# Designing an antibody against a cystatin-B-like protein

The target is a cystatin-B-like protein, or one domain of it, from the sucker fishes (Catostomidae).

Target sequence: MDQQQNGGWSVVESATPEVQNICNKVKTQVEAFIPEVAFDHFTAVSFAHQTGKRMNFVIKVDVETSVSVHVMVSAALPGYPEDLKVLRIQYPKSSSDPLQPF

The binder is an antibody Fv with heavy (HC) and light (LC) chains, each numbered sequentially.

Starting design: VH: QVQLQQSGAELARPGASVKLSCKATGYTDNYIFAQWVKQRPGQGMEWIGAIFSFDGKARYTQKFKGKATLTADKSSSTAFMQLRSLASEDSAVYYCARRPLTVTENRGPYWGQGTTLTVSS VL: QAVVTQESALTTSPGETVTLTCRSSTGAVTEDNSANWVQEKPDHLFTGLIGGTSNRMPGVPARFSGSLIGDKAALTITGAQTEDEAIYFCALWFNHHLVFGGGTKLTVL

This is the structural model for those sequences.
């Protein structure tokens, strides 16, 4: 099924090198939401995206054994992949928690 | 509404230890994420550190390593700070601050009312 | 070691707009510093106003707003009231440690 036909959000897919690059660019912003915590690693696991006036992502990011952060990221079009903004996060999440837009 | 209640004023002698508490009510988060701050007249505000009950790990400003120990008890929704080897420079008002962690737009923490510690010989 | 600098004192009048600033010795303040603003009233009454640069805490009056202006974090009080007379601290995060400014005493006359 075409991703655009599902109300704008794609199905959840395994992370790609592009999604990992997004995570690398926004890691400091994510940490700013919980600045008391330093993540030892920041590895994208899965994602969904929504394309419209903005390019939006929800990303599951592995940050320690069995622990993830779910991240909502947005960028204006044009300008993607520049000026990525973290909108909100969910932390802590279990690595088995389903990824959903929030 | 979230309310933080800190333990009452403490009077201690040099060399002693004290344990301060910070209990939350109206707070339904599954985890405790608590910070502690020291305020002395003329010395400003000093961040001591933070503890996250999920893994029990604490982070401290270097000055307070060995001085402060942060712990948390999820069942009572209470964060603790123990100060050891008390000296006159430990006389201060100590604040806890706590914020939810499950879904966050980073809005900052709620603050307790402070606990006054006086160390005198 | 990062130093956070605020105006030591400001005076305003009821109904006026006043802006308090918060400067970092390490460079421009950004969203990554997750600026916090805290109000201290007599008898050590601390109230968190703003976190994450611009996010108002529940119950804080709408006249308080946080932003970045130039290289600084800013707290703006639009239409100051006499009860806003207080000391205002900003605090900035640096590499997972929080650093407070010296506080700004706001007088409302």
């Amino acid at each position: 099924m075409d991703q655009q036909q599902n109300g704008g959000w794609s199905v959840v897919e395994s992370a790609t090198p592009e999604v990992q690059n997004i995570c690398n660019k926004v890691k400091t912003q994510v940490e700013a939401f919980i600045p008391e915590v330093a993540f030892d690693h920041f590895t994208a696991v899965s994602f969904a995206h929504q394309t419209g006036k903005r390019m939006n992502f929800v990303i599951k990011v592995d940050v320690e054994t069995s622990v993830s952060v779910h991240v909502m990221v947005s960028a204006a079009l044009p300008g993607y992949p520049e000026d990525l903004k973290v909108l909100r996060i969910q932390y802590p999440k279990s690595s088995s928690d389903p990824l959903q837009p929030f | 509404q979230v309310q933080l209640q800190q333990s009452g004023a403490e009077l201690a002698r040099p060399g002693a230890s004290v344990k301060l508490s910070c209990k939350a009510t109206g707070y339904t988060d599954n985890y405790i994420f608590a910070q502690w701050v020291k305020q002395r007249p003329g010395q400003g505000m000093e961040w001591i550190g933070a503890i996250f009950s999920f893994d029990g790990k604490a982070r401290y400003t270097q000055k307070f390593k060995g001085k402060a120990t942060l712990t948390a008890d999820k069942s009572s929704s209470t964060a603790f700070m123990q100060l050891r080897s008390l000296a006159s420079e430990d006389s201060a008002v100590y604040y806890c601050a706590r914020r939810p962690l499950t879904v966050t737009e980073n809005r900052g923490p709620y603050w307790g009312q402070g606990t006054t510690l006086t160390v005198s010989s | 070691q990062a130093v956070v600098t605020q105006e030591s004192a400001l005076t305003t009048s009821p109904g006026e707009t006043v802006t308090l600033t918060c400067r970092s010795s390490t460079g421009a303040v950004t969203e990554d510093n997750s600026a916090n603003w805290v109000q201290e009233k007599p008898d050590h009454l601390f109230t968190g106003l703003i976190g994450g640069t611009s996010n108002r805490m529940p119950g804080v009056p709408a006249r308080f707003s946080g932003s970045l202006i130039g290289d600084k974090a800013a707290l703006t009080i639009t239409g100051a009231q006499t009860e806003d007379e207080a000391i205002y601290f900003c605090a900035l995060w640096f590499n997972h440690h929080l650093v407070f400014g010296g506080g700004t005493k706001l007088t409302v006359l």

The target site spans a helix (Thr28 to Phe33), the following loop (Ile34 to Ala38), strand residues Glu64 and Val67, and loop residues Tyr91 and Pro92. All structures and binding effects here are computed, not measured. Each step modifies the reference, meaning the best design so far.

## Step 1

Problem: HC Leu101 grazes target Ile34, Tyr91 and Pro92, while HC Thr104 packs against Phe33 and shares a backbone hydrogen bond with Ile89. What do HC L101M and T104D do together?

Solution: The pair is expected to reduce affinity and is dropped. Met101 rests on target Tyr91 and Asp104 on Arg88. Losing threonine's contacts may contribute, though neither substitution is isolated.

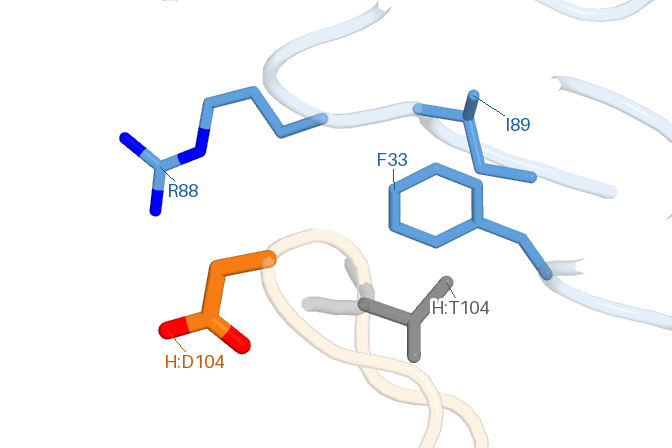
HC T104D is shown with the old side chain gray, the new one orange, and target Phe33, Arg88 and Ile89 blue. The close-ups each come from a single predicted structure, whose polar contacts are dashed; a bond that most other predictions lack is treated as absent in the text.

## Step 2

Problem: HC Phe52 lies against target Tyr91 and Pro92. HC Arg99 forms a salt bridge with Glu36, hydrogen-bonds to the Phe33 backbone and touches Ile34. How does HC F52L with R99L fare?

Solution: It is predicted to bind far worse, and the reference stays. No reliable pose emerges. Leucine cannot supply arginine's charge or hydrogen bonds, a plausible cause.

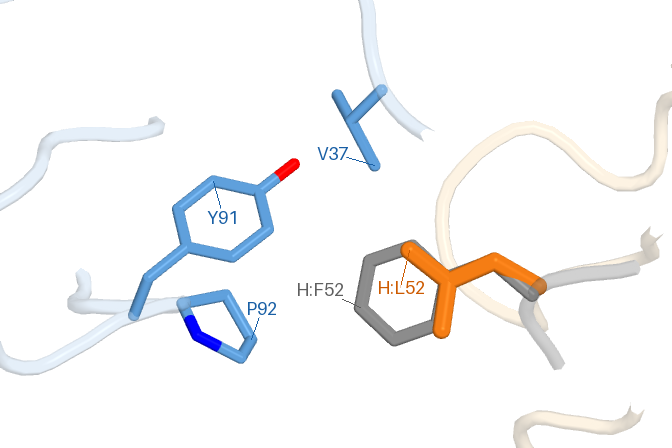
HC F52L is overlaid on the earlier pose, beside target Val37, Tyr91 and Pro92.

## Step 3

Problem: HC Phe52 contacts target Tyr91 and Pro92, and HC Pro109 has no steady partner. What follows from HC F52L with P109Y?

Solution: This pair is expected to enhance affinity and becomes the reference. Leu52 only brushes target Val37 and Tyr91, but Tyr109 hydrogen-bonds to Glu36, a likely benefit. Since F52L is tolerated here, R99L is the stronger suspect in step 2.

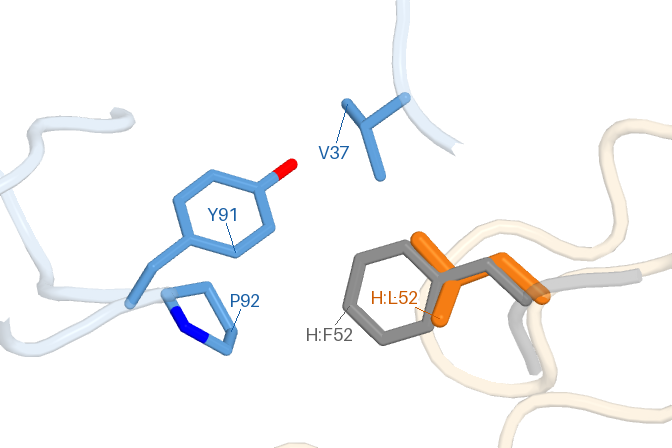
HC F52L is shown with target Val37, Tyr91 and Pro92.

## Step 4

Problem: HC Phe54 covers target Val67 and Pro92, and HC Val103 touches Gln90 and shares a backbone hydrogen bond with Ile89. LC His96 hydrogen-bonds to the Pro35 and Val37 backbones and packs against Val37 and Ala38. What happens with HC F54M, HC V103D and LC H96V?

Solution: The variant is predicted to bind far worse and is discarded. Its pose is too uncertain to read. Short, branched valine may suit the target loop poorly, but the other substitutions could also be responsible.

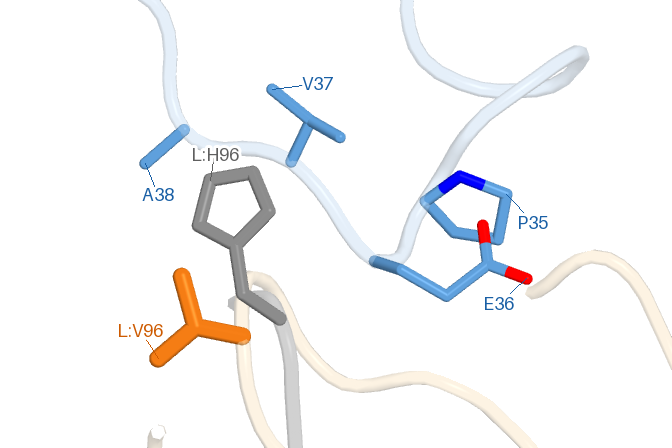
LC H96V is overlaid on the earlier pose, beside target Pro35 through Ala38.

## Step 5

Problem: HC Ala34 has no stable target contact, and LC Asp32 skims target Thr28, Gln29 and Ala32. What is the effect of HC A34G with LC D32L?

Solution: The design is predicted to bind better, so both are kept. Gly34 stays out of contact, while Leu32 packs against target Thr28 and Gln29. A nonpolar side chain probably covers this helix more readily than a carboxylate, though glycine may help indirectly.

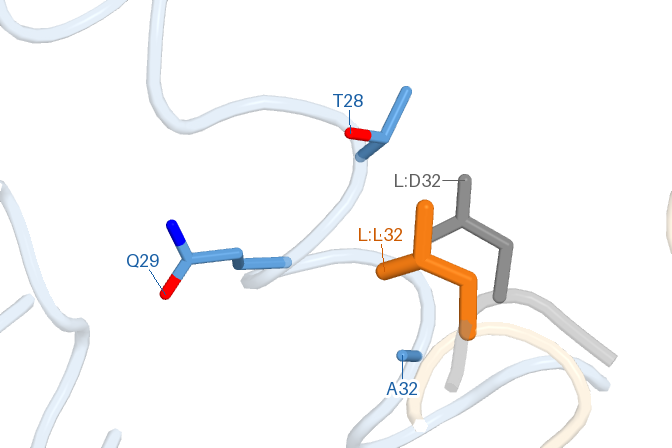
LC D32L is shown with target Thr28, Gln29 and Ala32.

## Step 6

Problem: HC Leu101 rests on target Pro92, and HC Asn106 lightly touches Ala32, Phe33 and Pro35. How do HC L101A and N106Y compare with the reference?

Solution: Predicted affinity is about the same, and neither is kept. Tyr106 packs against target Phe33 and Pro35, but Ala101 merely grazes Tyr91 and Pro92, and HC Phe54 loses Pro92. Gains and losses may cancel.

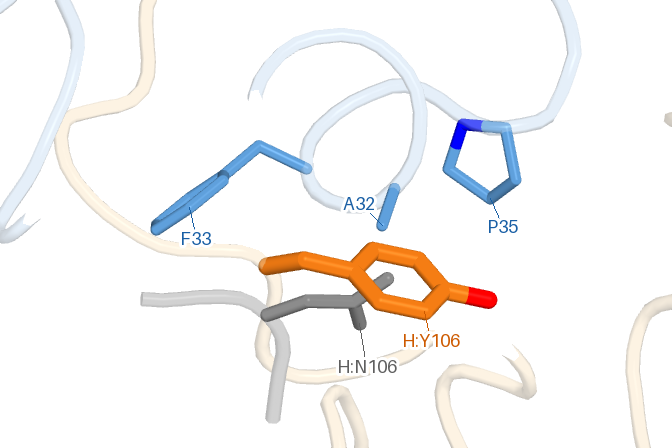
HC N106Y is shown with target Ala32, Phe33 and Pro35.

## Step 7

Problem: HC Glu105 brushes target Phe33, and LC Trp93 lies across Pro35 and Glu36. What do HC E105Y and LC W93V do?

Solution: They are expected to reduce affinity, so the reference stands. Tyr105 only skims target Phe33, Leu87 and Arg88. Val93 keeps Pro35 but loses Glu36, and HC Phe54 loses Pro92. New contacts, including HC Gln35 and Arg59 with Glu36, apparently cannot compensate for the broad tryptophan ring.

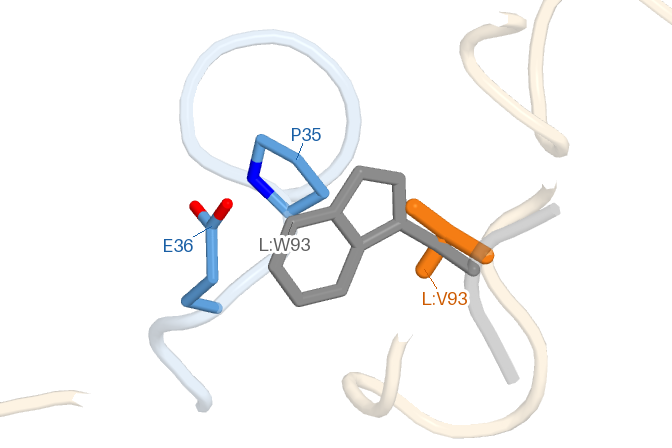
LC W93V is shown with target Pro35 and Glu36.

## Step 8

Problem: HC Ala50 and Arg99 meet target Glu36, Arg99 also bonds to the Phe33 backbone, and HC Val103 grazes Ile89. LC His96 contacts Glu31, Pro35, Val37 and Ala38. What comes of HC A50Y, R99M and V103W with LC H96L?

Solution: The combination is predicted to bind far worse and is set aside. No dependable pose is found. Removing the salt bridge and histidine's hydrogen bonds while adding bulk offers several possible causes.

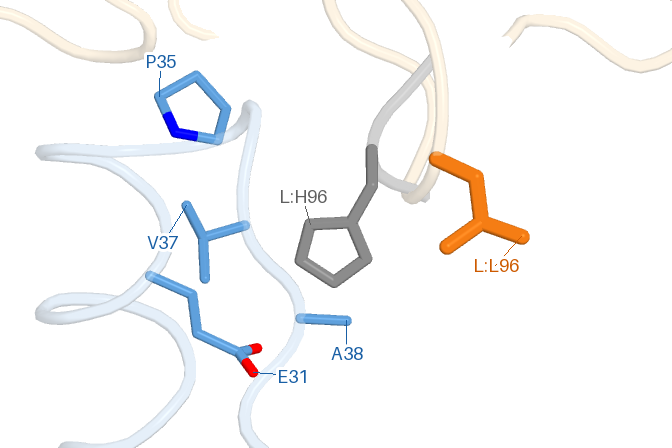
LC H96L is overlaid on the earlier pose, beside target Glu31, Pro35, Val37 and Ala38.

## Step 9

Problem: HC Asp55 sits near the like-charged target Glu64, and HC Tyr109 hydrogen-bonds to Glu36. What results from HC D55Y with Y109L?

Solution: Affinity is expected to change little, and the reference is retained. Tyr55 packs against target Val37 and Glu64, and HC Gln35 gains Glu36. Leu109 loses contact, as do HC Arg99 with the Phe33 backbone and HC Leu101 with Pro92. Relief of repulsion may offset these losses.

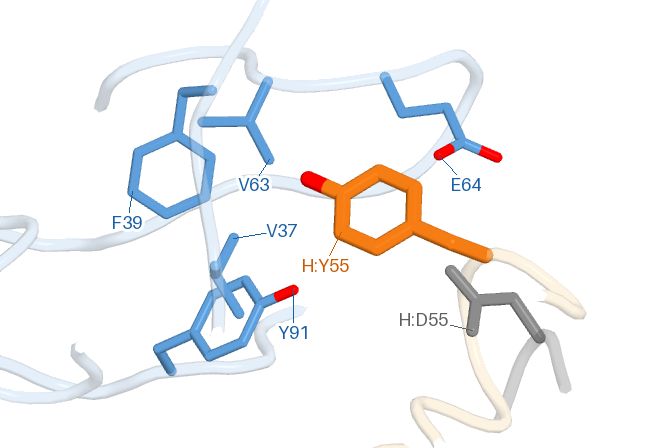
HC D55Y is shown with the old binder overlaid on the new pose, near target Val37, Glu64 and Tyr91.

## Step 10

Problem: HC Phe54 packs against target Pro92, and LC Glu31 brushes Ala32. How do HC F54D and LC E31L affect the design?

Solution: It is predicted to bind about as well, and neither is adopted. Asp54 makes no steady contact, and Leu31 still only brushes target Ala32. Hydrogen bonds appear from HC Arg59 to the target Glu36 backbone and from LC His96 to target Glu31. The ring at HC 54 seems dispensable.

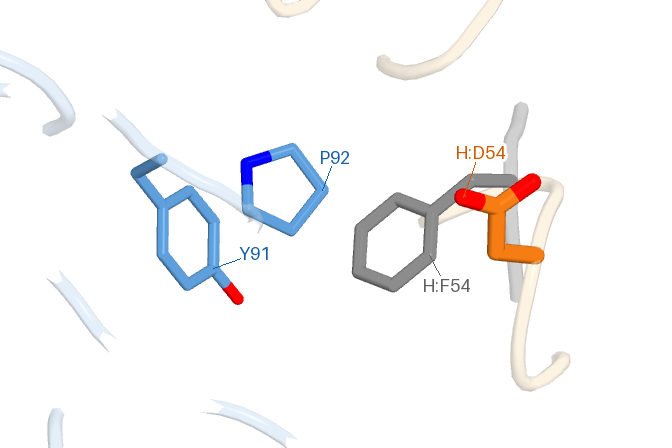
HC F54D is shown with target Tyr91 and Pro92.

## Step 11

Problem: HC Phe33 rests on target Glu36 and HC Phe54 on Pro92, while HC Asn30 and Gly56 lack steady contacts. What do HC N30T, F33I, F54L and G56D do?

Solution: Together they are expected to enhance affinity, giving a new reference. Ile33 keeps target Glu36, Leu54 skims Val67, Tyr91 and Pro92, and Thr30 and Asp56 stay out of contact. LC His96 gains a hydrogen bond to target Glu31, but HC Lys57 loses its salt bridge with Glu64. These contacts do not clearly explain the gain.

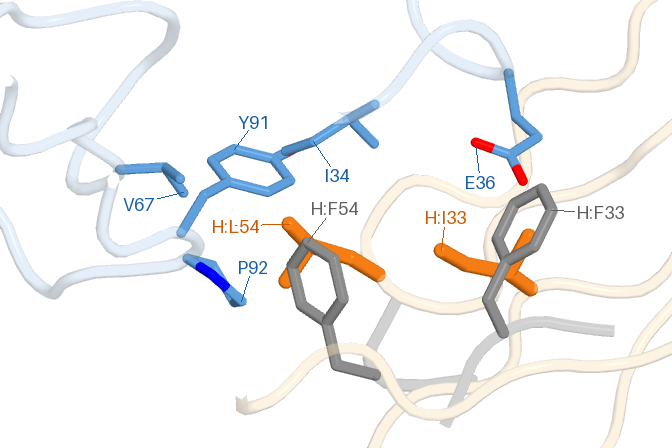
HC F54L and F33I are shown with target Ile34, Glu36, Val67, Tyr91 and Pro92.

## Step 12

Problem: HC Thr104 now has no steady partner, and LC Leu32 covers target Thr28 and Gln29. What follows from HC T104N with LC L32G?

Solution: The variant is predicted to bind worse and is dropped. Asn104 grazes target Ile89, and Gly32 just reaches Ala32. Lost helix packing is the likely cause, consistent with step 5.

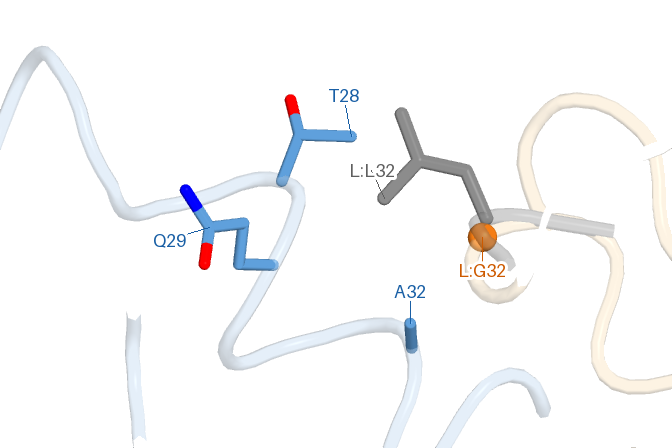
LC L32G is shown with target Thr28, Gln29 and Ala32.

## Step 13

Problem: HC Ala50 packs against target Glu36, and HC Leu101 against Tyr91 and Pro92. HC Asn106 has no steady contact, and LC Ser34 skims Ala32 and Pro35. How do HC A50G, L101Y and N106S fare with LC S34D?

Solution: They are expected to reduce affinity greatly, and none is kept. Gly50, Tyr101 and Ser106 lack stable contacts, while Asp34 skims the same residues as serine. HC Gln35 gains a hydrogen bond to target Glu36, but LC His96 loses its bond to Glu31. Lost packing may matter, as may added negative charge near an acidic site.

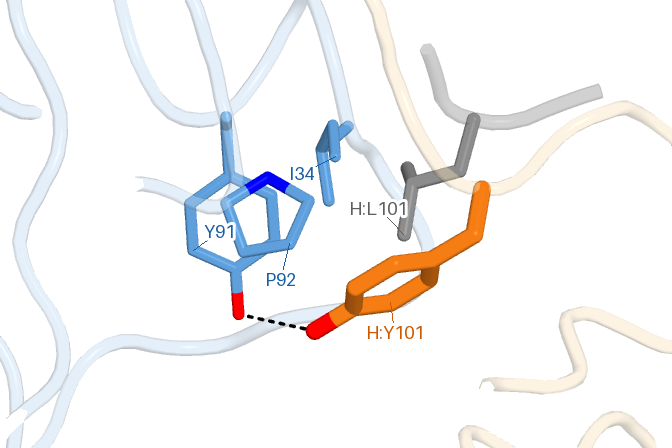
HC L101Y is shown with target Ile34, Tyr91 and Pro92.

## Step 14

Problem: HC Ile32, HC Pro100 and LC His97 all lack steady target contacts. What is the effect of HC I32W, HC P100F and LC H97V?

Solution: The design is predicted to bind better and becomes the reference. None of the new residues steadily touches the target. HC Lys57 regains its salt bridge with target Glu64, while LC His96 stops packing against Val37. Direct contacts cannot explain the result, which may reflect reshaped binder loops.

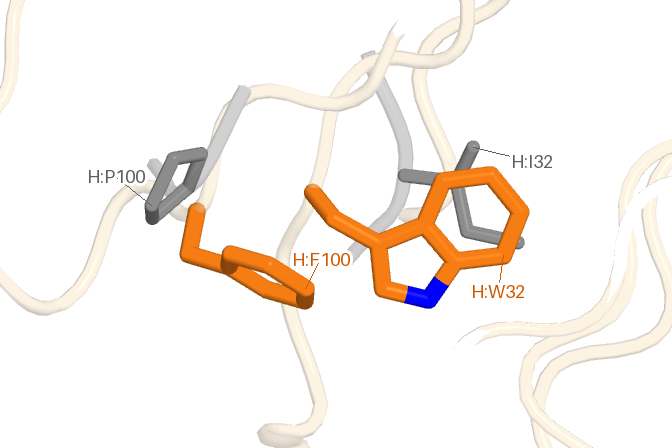
HC I32W and P100F are shown, with no target residue near enough to draw.

## Step 15

Problem: HC Leu54 lies against target Val67 and Pro92. LC His96 packs against Glu31 and Ala38 and hydrogen-bonds to the Pro35 and Val37 backbones. What do HC L54K and LC H96M do?

Solution: Predicted affinity stays about level, so the reference holds. Lys54 keeps leucine's contacts and adds a salt bridge with target Glu64. Met96 packs against Val37 and Ala38 without histidine's hydrogen bonds. The salt bridge may balance their loss.

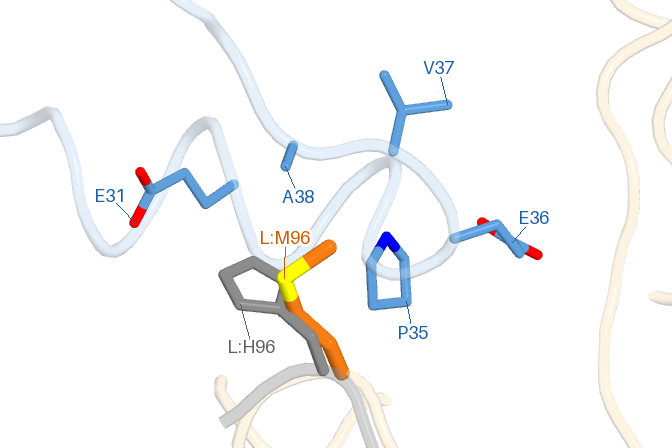
LC H96M is shown with target Glu31 and Pro35 through Ala38.

## The best design and what the target wants

The step 14 design is the best overall, with a confidently modelled interface, and is predicted to bind far better than the start. It carries HC N30T, I32W, F33I, A34G, F52L, F54L, G56D, P100F and P109Y, plus LC D32L and H97V.

Final design: VH: QVQLQQSGAELARPGASVKLSCKATGYTDTYWIGQWVKQRPGQGMEWIGAILSLDDKARYTQKFKGKATLTADKSSSTAFMQLRSLASEDSAVYYCARRFLTVTENRGYYWGQGTTLTVSS VL: QAVVTQESALTTSPGETVTLTCRSSTGAVTELNSANWVQEKPDHLFTGLIGGTSNRMPGVPARFSGSLIGDKAALTITGAQTEDEAIYFCALWFNHVLVFGGGTKLTVL

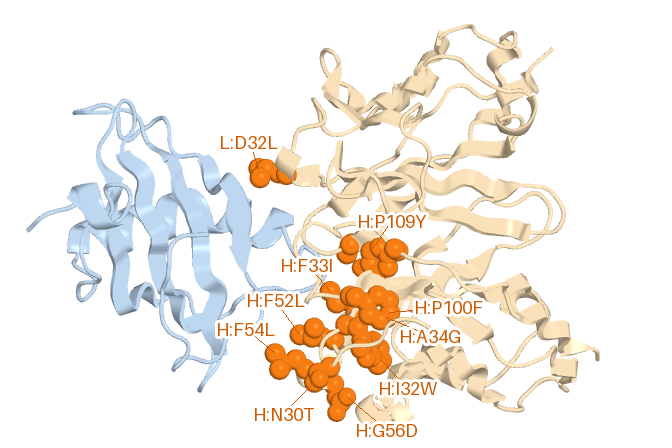
The final complex shows the target in pale blue, the binder in pale orange and substituted side chains as orange spheres.

The predictions favor surrounding target Glu36 with a positive charge at HC Arg99, a hydrogen-bond donor at HC Tyr109, and packing from HC Ile33, HC Ala50 and LC Trp93. LC His96 suits the neighboring loop backbone, although methionine is tolerated alongside HC L54K.

Elsewhere they favor leucine at LC 32 against the target helix and at HC 101 against Ile34, Tyr91 and Pro92. HC 54 accepts varied side chains, and lysine there or at HC 57 can pair with target Glu64.

They argue against nonpolar replacements for HC Arg99, shrinking LC Trp93 or Leu32, and valine or leucine at LC 96. Each warning is an inference, because all these substitutions come in combination with others.